# Side-chain substitutions in a nanobody against RadC

This site on the DNA repair protein RadC, from a Deltaproteobacteria bacterium, posed a problem of mixed chemistry. Hydrophobic side chains lay among arginines, lysines and aspartates, so a binder had to cover nonpolar surface while accommodating the charges beside it.

Target sequence (possibly a single domain): MEETVQRETTAIEIVKIQMVRDGSIEYGNKPISRPQELAELGLKLLKNADREMFILVCLNAKNFVNCIHLVAIGALDRTVVTPREVLKAALMSNAASIAFIHNHPSNDPQPSPEDVSMTKTLQKCADLFQIRVLDHVIVADDGRYESFAEKKIL

Starting nanobody: QVQLQESGGGLVQAGGSLRLSCAASGRLSDIRSIGWFRQAPGKEREFVATVNWRYGNAVYADFVKGRFTLSRDNAKNMVYLQMNSLKPEDTAVYYCGALETDYGLEDPNDYDYWGQGTQVTVSS

Predicted complex (target, then binder):
Amino acid sequence: MEETVQRETTAIEIVKIQMVRDGSIEYGNKPISRPQELAELGLKLLKNADREMFILVCLNAKNFVNCIHLVAIGALDRTVVTPREVLKAALMSNAASIAFIHNHPSNDPQPSPEDVSMTKTLQKCADLFQIRVLDHVIVADDGRYESFAEKKIL
Amino acid sequence: QVQLQESGGGLVQAGGSLRLSCAASGRLSDIRSIGWFRQAPGKEREFVATVNWRYGNAVYADFVKGRFTLSRDNAKNMVYLQMNSLKPEDTAVYYCGALETDYGLEDPNDYDYWGQGTQVTVSS
């Protein structure tokens, strides 16, 4: 028989925050120095993907890749790709800069107005933490890509 | 159009200090970084340091080893390179460069605008 007893105190959880490795890919020990290299990195992760994916790339101050975070898999929308989710990973990895890579279901790398709006929102939020947004690259399976930095969107 | 003008070069004894200045003018809204490179006779232009124009954080070449400090004054559109503990190996023409992207921070071939250069000579 259990008795109901009113507690005089309650437990307050003491927590740790950490990143957990989820896998790896092979990549050259070199900085990201041009949009093509970012697109090539994206193609390793997105080639023949049957769905839309949004990738966060976290970089150090010299543009070496620290880690990659798959932010969204499946239909991209504003409820999944948010500043909160993006900056959480960027801050936990101690990123000096970040970049975005995604693909379109149509396999057309042309930026949409929604892509531009989302990117500028993410850039403003990253700016508050003094995190540079290096680029946003939209990739197609055949190696075509569009760079927001090259198009002067960023 | 962006224009860059270096100043502050000169002759200094080993162990001494110099402060280089880079005055930026023109259409600065597209500039992401302003940095310093150097070129000794017969050598290629070599990265020294660059500063993010918006945030003020700097990236340095490994040979700097804490001897140089890069700073900016956005109110005056100035970038400064404080060079301490100078060595004869630091003798070169120092160039200020401006970069319109965040790619290629250490590669002189990626920089979009250049100043005329200022000579730094370090005697033993």

All structures and outcomes here were computed, and none was checked by experiment. Numbering runs sequentially along each chain, without an antibody scheme. Substitutions always refer to the binder, and each variant was compared with the reference, the best design up to that point.

## V59A and Y103N

Val59 in CDR2 rested on target Ala61 and Lys62. Tyr103 in CDR3 covered target Ile32 through Pro35 and Leu134, and hydrogen-bonded to target Asp135. The variant ranked far worse and had no reliable pose. Both replacements removed nonpolar surface, a plausible cause.

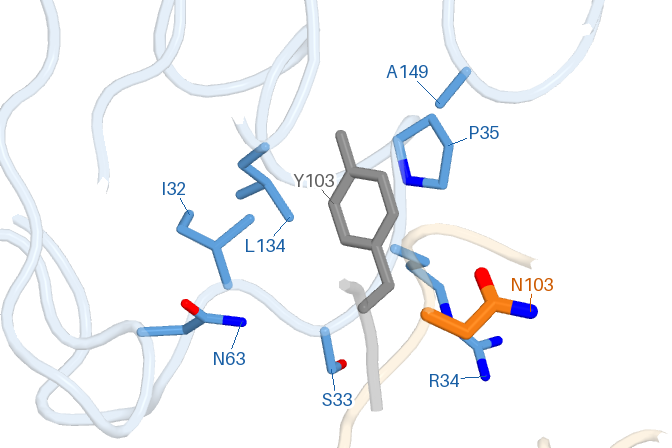
Y103N laid onto the earlier pose near target Ile32, Pro35 and Leu134, with the old side chain gray, the new one orange and target residues blue. Dashes in these pictures mark polar contacts in a single prediction; the text goes by what most predictions agree on, which may be fewer bonds.

## Y103K and G104R

These substitutions replaced Tyr103 and its neighbor Gly104, which grazed target Ser33. Predicted binding was far weaker, with no dependable placement. Losing the ring while adding positive charges near target Arg34 may have been responsible.

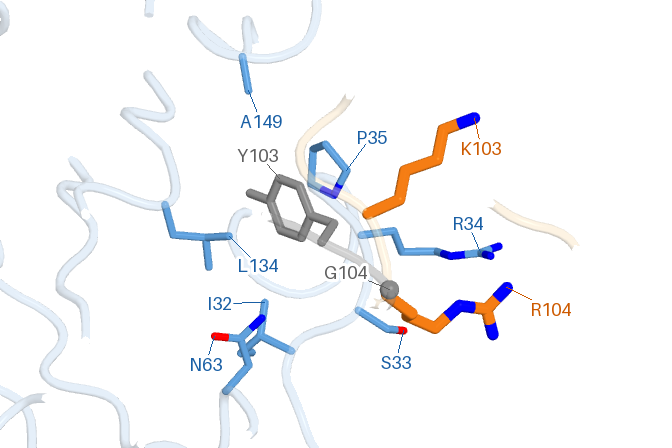
Y103K and G104R laid onto the earlier pose near target Ser33, Arg34 and Leu134.

## N52V and Y55W

In CDR2, Asn52 lay against target Arg132. Tyr55 packed along target Asp127 and Gln130 through Arg132, hydrogen-bonding to Asp127 and the Ile131 backbone. The ranking was essentially unchanged. Trp55 kept the packing without those hydrogen bonds, suggesting they were dispensable, while Val52 only brushed Arg132.

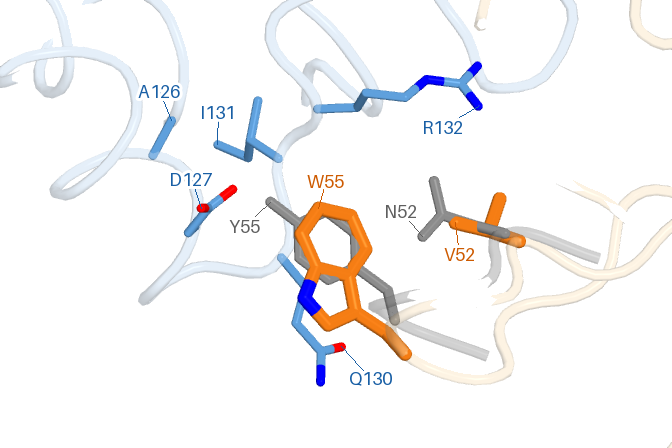
Y55W and N52V beside target Asp127, Gln130 and Arg132.

## Y55F and D102Y

Y55F removed the hydrogen-bonding hydroxyl of Tyr55. Asp102 in CDR3 had formed a salt bridge with target Arg132 and touched target Leu134. This variant ranked better and became the reference.

Phe55 preserved the packing, while Tyr102 lay against Arg132 and Leu134 and kept a backbone hydrogen bond to target Asn63. Aromatic packing may have outweighed the lost polar bonds, which must compete with water, though neither substitution was tested alone.

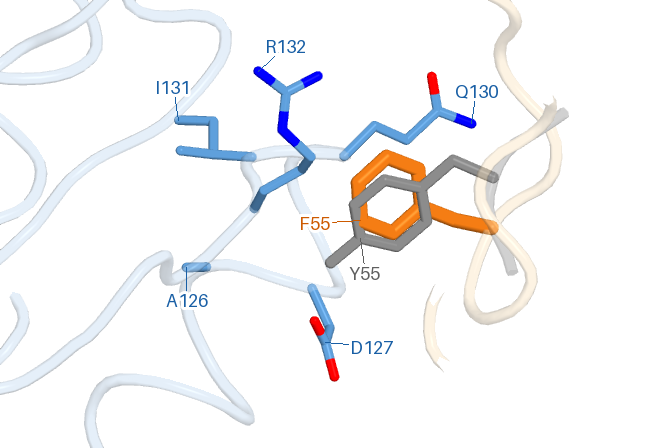
Y55F beside target Asp127, Ile131 and Arg132.

## F55G and Y103N

Phe55 covered the target's Asp127 to Arg132 patch, and Tyr103 now also reached target Leu38. The result ranked far worse, and the binder could not be placed with confidence. Removing both rings probably left too little packing.

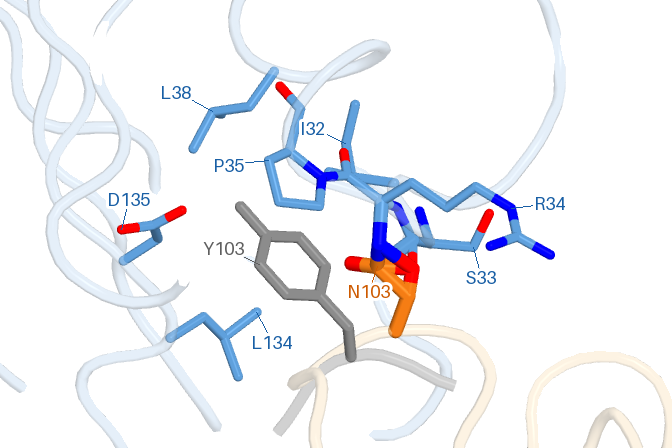
Y103N near target Pro35, Leu38 and Asp135.

## Y102R and L105N

Tyr102 packed against target Arg132 and Leu134, while Leu105 in CDR3 skimmed target Ala61, Asn63 and Arg132. Predicted binding weakened. In a shifted pose, Arg102 found backbone hydrogen bonds but sat near the like charge of Arg132, and Asn105 made only glancing contact. Repulsion may have contributed, as may the loss of salt bridges to target Lys62 and Lys152.

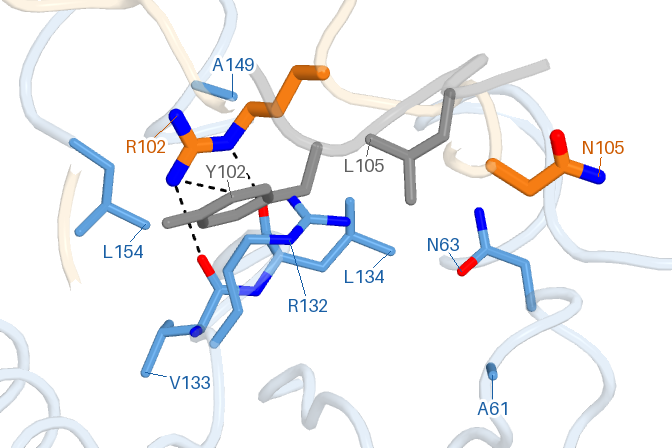
Y102R and L105N near target Asn63, Arg132 and Leu134.

## S33N and N52E

The binder's Ser33 in CDR1 had no steady contact, and Asn52 by now only grazed target Arg132. The pair ranked better and was carried forward. Asn33 also stayed clear of the target, whereas Glu52 formed a salt bridge with Arg132. That charge pairing was the likelier explanation, although it was not isolated.

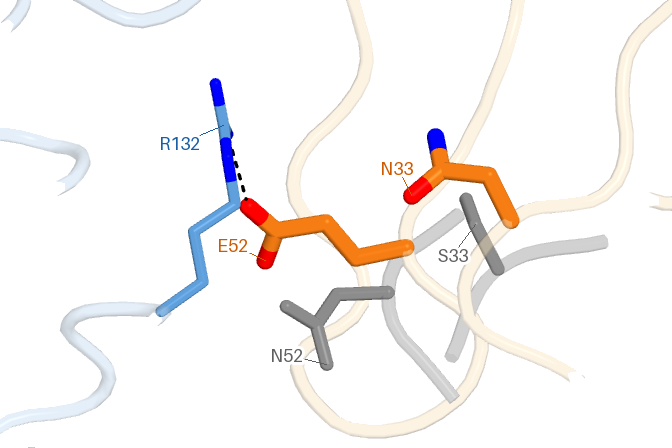
N52E and S33N, shown with target Arg132.

## R54N and N57P

In CDR2, Arg54 formed a salt bridge with target Asp127, and Asn57 lightly touched target Gln130. Predicted binding was much weaker. Asn54 lost steady contact, Pro57 brushed target Ala61, and Phe55 came off target Arg132. The missing charge pair or a proline-constrained loop could each have been the cause.

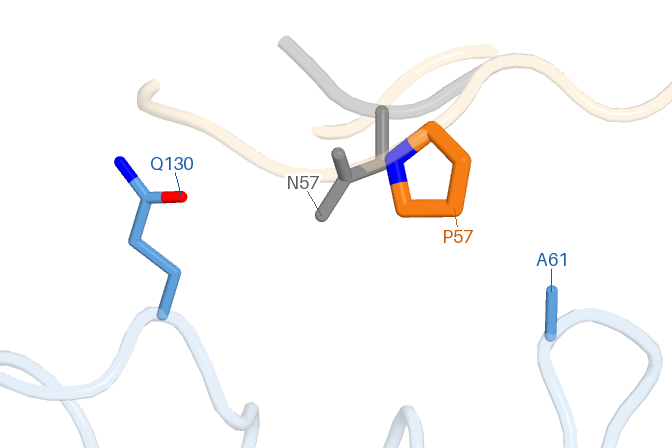
N57P with target Ala61 and Gln130.

## F55Y and Y102N

Phe55 lay on target Asp127, Gln130 and Arg132, and Tyr102 on target Arg132 and Leu134. This combination ranked worse. Tyr55 regained its hydrogen bond to Asp127, and Asn102 traded its predecessor's packing for backbone hydrogen bonds and contact with target Ala149. The added polar bonds apparently did not make up for the ring.

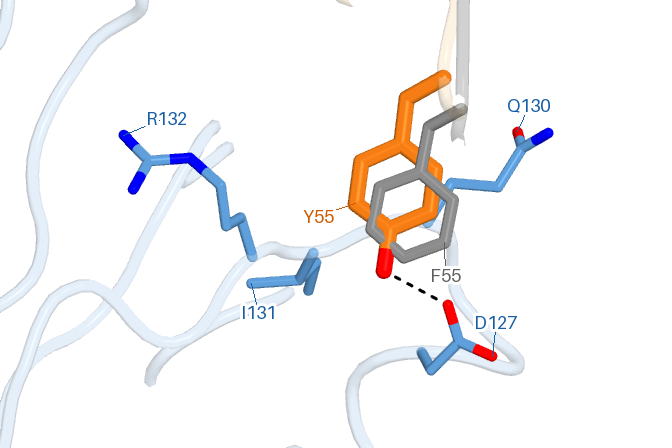
F55Y beside target Asp127, Gln130 and Arg132.

## F55R and Y102H

The same two rings flanking target Arg132 were exchanged for more polar side chains. Predicted binding came out weaker, and the pose moved. Arg55 paired with target Asp127 and His102 lay on target Arg34, but Glu52 and Arg54 lost their salt bridges. Arg55 seemed merely to take over Arg54's partner at the expense of aromatic packing.

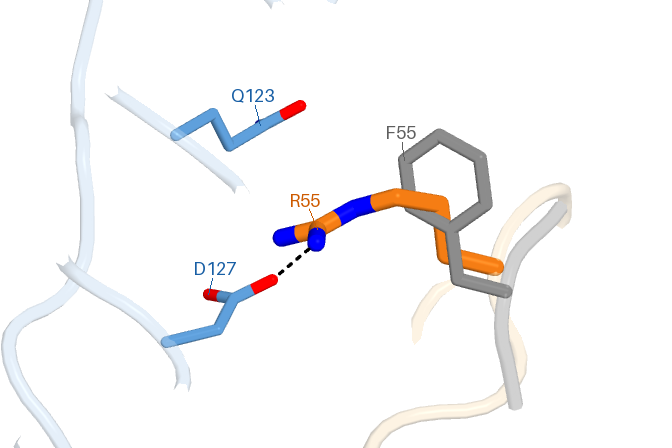
F55R near target Gln123 and Asp127, with the old binder laid onto the new pose.

## Y102F and Y103S

Tyr102 sat on target Arg132 and Leu134, and Tyr103 filled the patch around target Pro35 and Leu38. The variant ranked far worse. The pose shifted and Phe102 took over Tyr103's patch, without the hydrogen bond to target Asp135. Ser103 made only a backbone bond to target Ser33, and salt bridges to target Lys62 disappeared. The patch appeared to favor a ring, even one borrowed from next door.

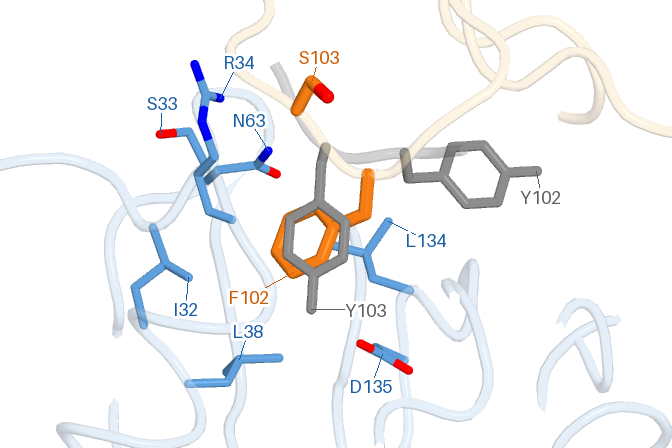
Y102F and Y103S near target Ser33, Leu38 and Asp135.

## I31L and D107L

Neither Ile31 in CDR1 nor Asp107 in CDR3 had steady contact with the target. Predicted binding was stronger, making this the new reference. Leu31 only grazed target Arg132, and Leu107 target Ser33, too little to explain the gain.

The effect may have been indirect. The binder's Thr101 gained a hydrogen bond to target Lys152, and its Arg32 one to the target Leu134 backbone, despite nearing the like charge of Arg132.

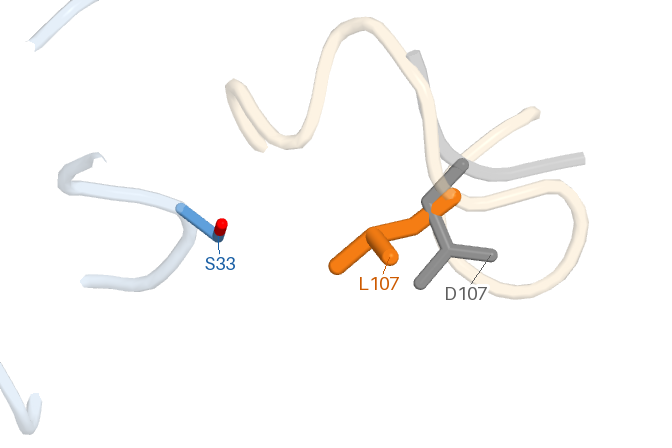
D107L beside target Ser33.

## R54K and L99I

Arg54 paired with target Asp127, while Leu99 in CDR3 had no steady contact. The variant ranked about level, so the reference stayed. Lys54 kept the salt bridge and Ile99 remained off the target, suggesting that either positive side chain could serve at 54.

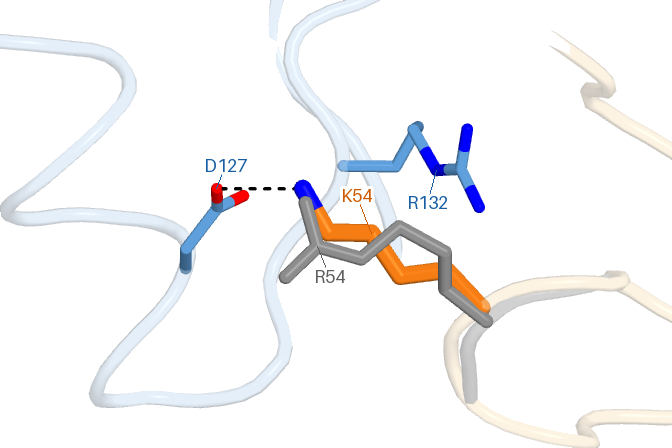
R54K with target Asp127 and Arg132.

## F55Y and Y103V

Phe55 still lay on target Asp127, Gln130 and Arg132. Tyr103 retained its broad patch, now with backbone hydrogen bonds to target Ser33 and Asn63. Predicted binding was far weaker, and no trustworthy pose emerged. Tyr55 had been tolerated earlier, so suspicion fell on valine, which offered neither Tyr103's reach nor its hydroxyl.

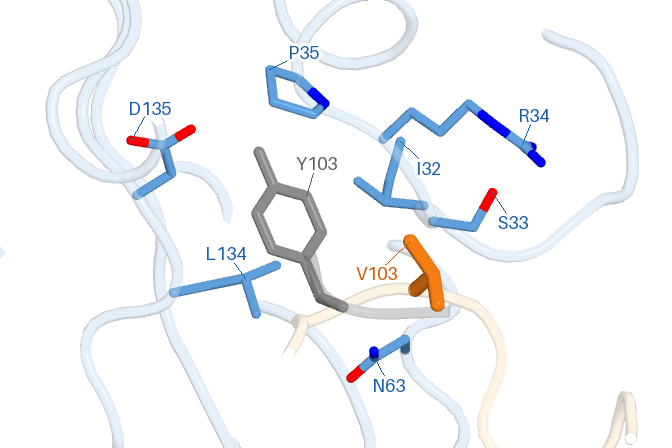
Y103V near target Ile32, Pro35 and Asp135.

## E52Y and D110N

Glu52 by this stage only brushed target Arg132, while Asp110 in CDR3 formed a salt bridge with target Arg34. This pair ranked far worse and gave no convincing pose. Removing acids that faced arginines may have hurt, as may the bulk of Tyr52.

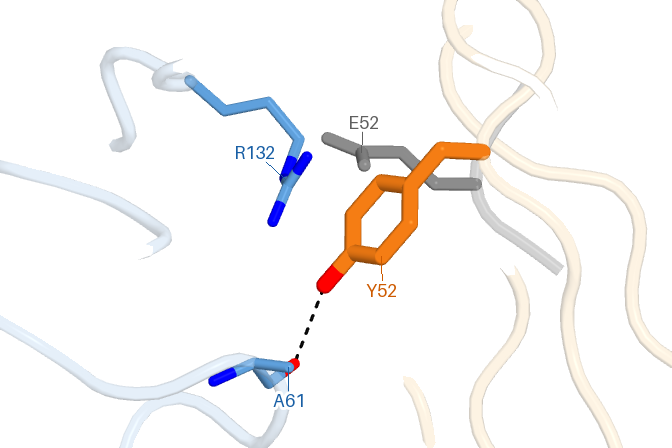
E52Y near target Ala61 and Arg132.

## What the predictions favor at this site

The best design carried I31L, S33N, N52E, Y55F, D102Y and D107L. It ranked far better than the start and had a confidently modelled interface.

Final sequence: QVQLQESGGGLVQAGGSLRLSCAASGRLSDLRNIGWFRQAPGKEREFVATVEWRFGNAVYADFVKGRFTLSRDNAKNMVYLQMNSLKPEDTAVYYCGALETYYGLELPNDYDYWGQGTQVTVSS

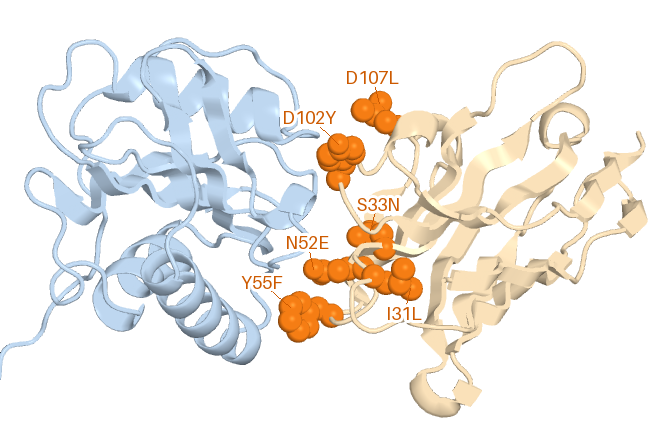
The final complex, with the target pale blue, the binder pale orange and side chains that differ from the start as orange spheres.

The predictions favored an interface built on aromatic rings. Tyr103 covered the target's Ile32, Pro35, Leu38 and Leu134 patch and hydrogen-bonded to its Asp135. Every variant lacking it ranked far worse, though each carried a second substitution. Position 55 suited a ring over target Asp127, Gln130 and Arg132, with no evident need for a hydroxyl. Position 102 did best as tyrosine, which ended up against target Arg34, Pro35 and Glu150.

Around those rings, the models favored complementary charges: arginine or lysine at 54 for target Asp127, Glu100 for target Lys152, and Asp110 for target Arg34. Glu52 near target Arg132 also looked useful, although its salt bridge did not persist. The changes to avoid, by these predictions, were trading the rings for small or positively charged side chains and neutralizing the charges that paired with the target.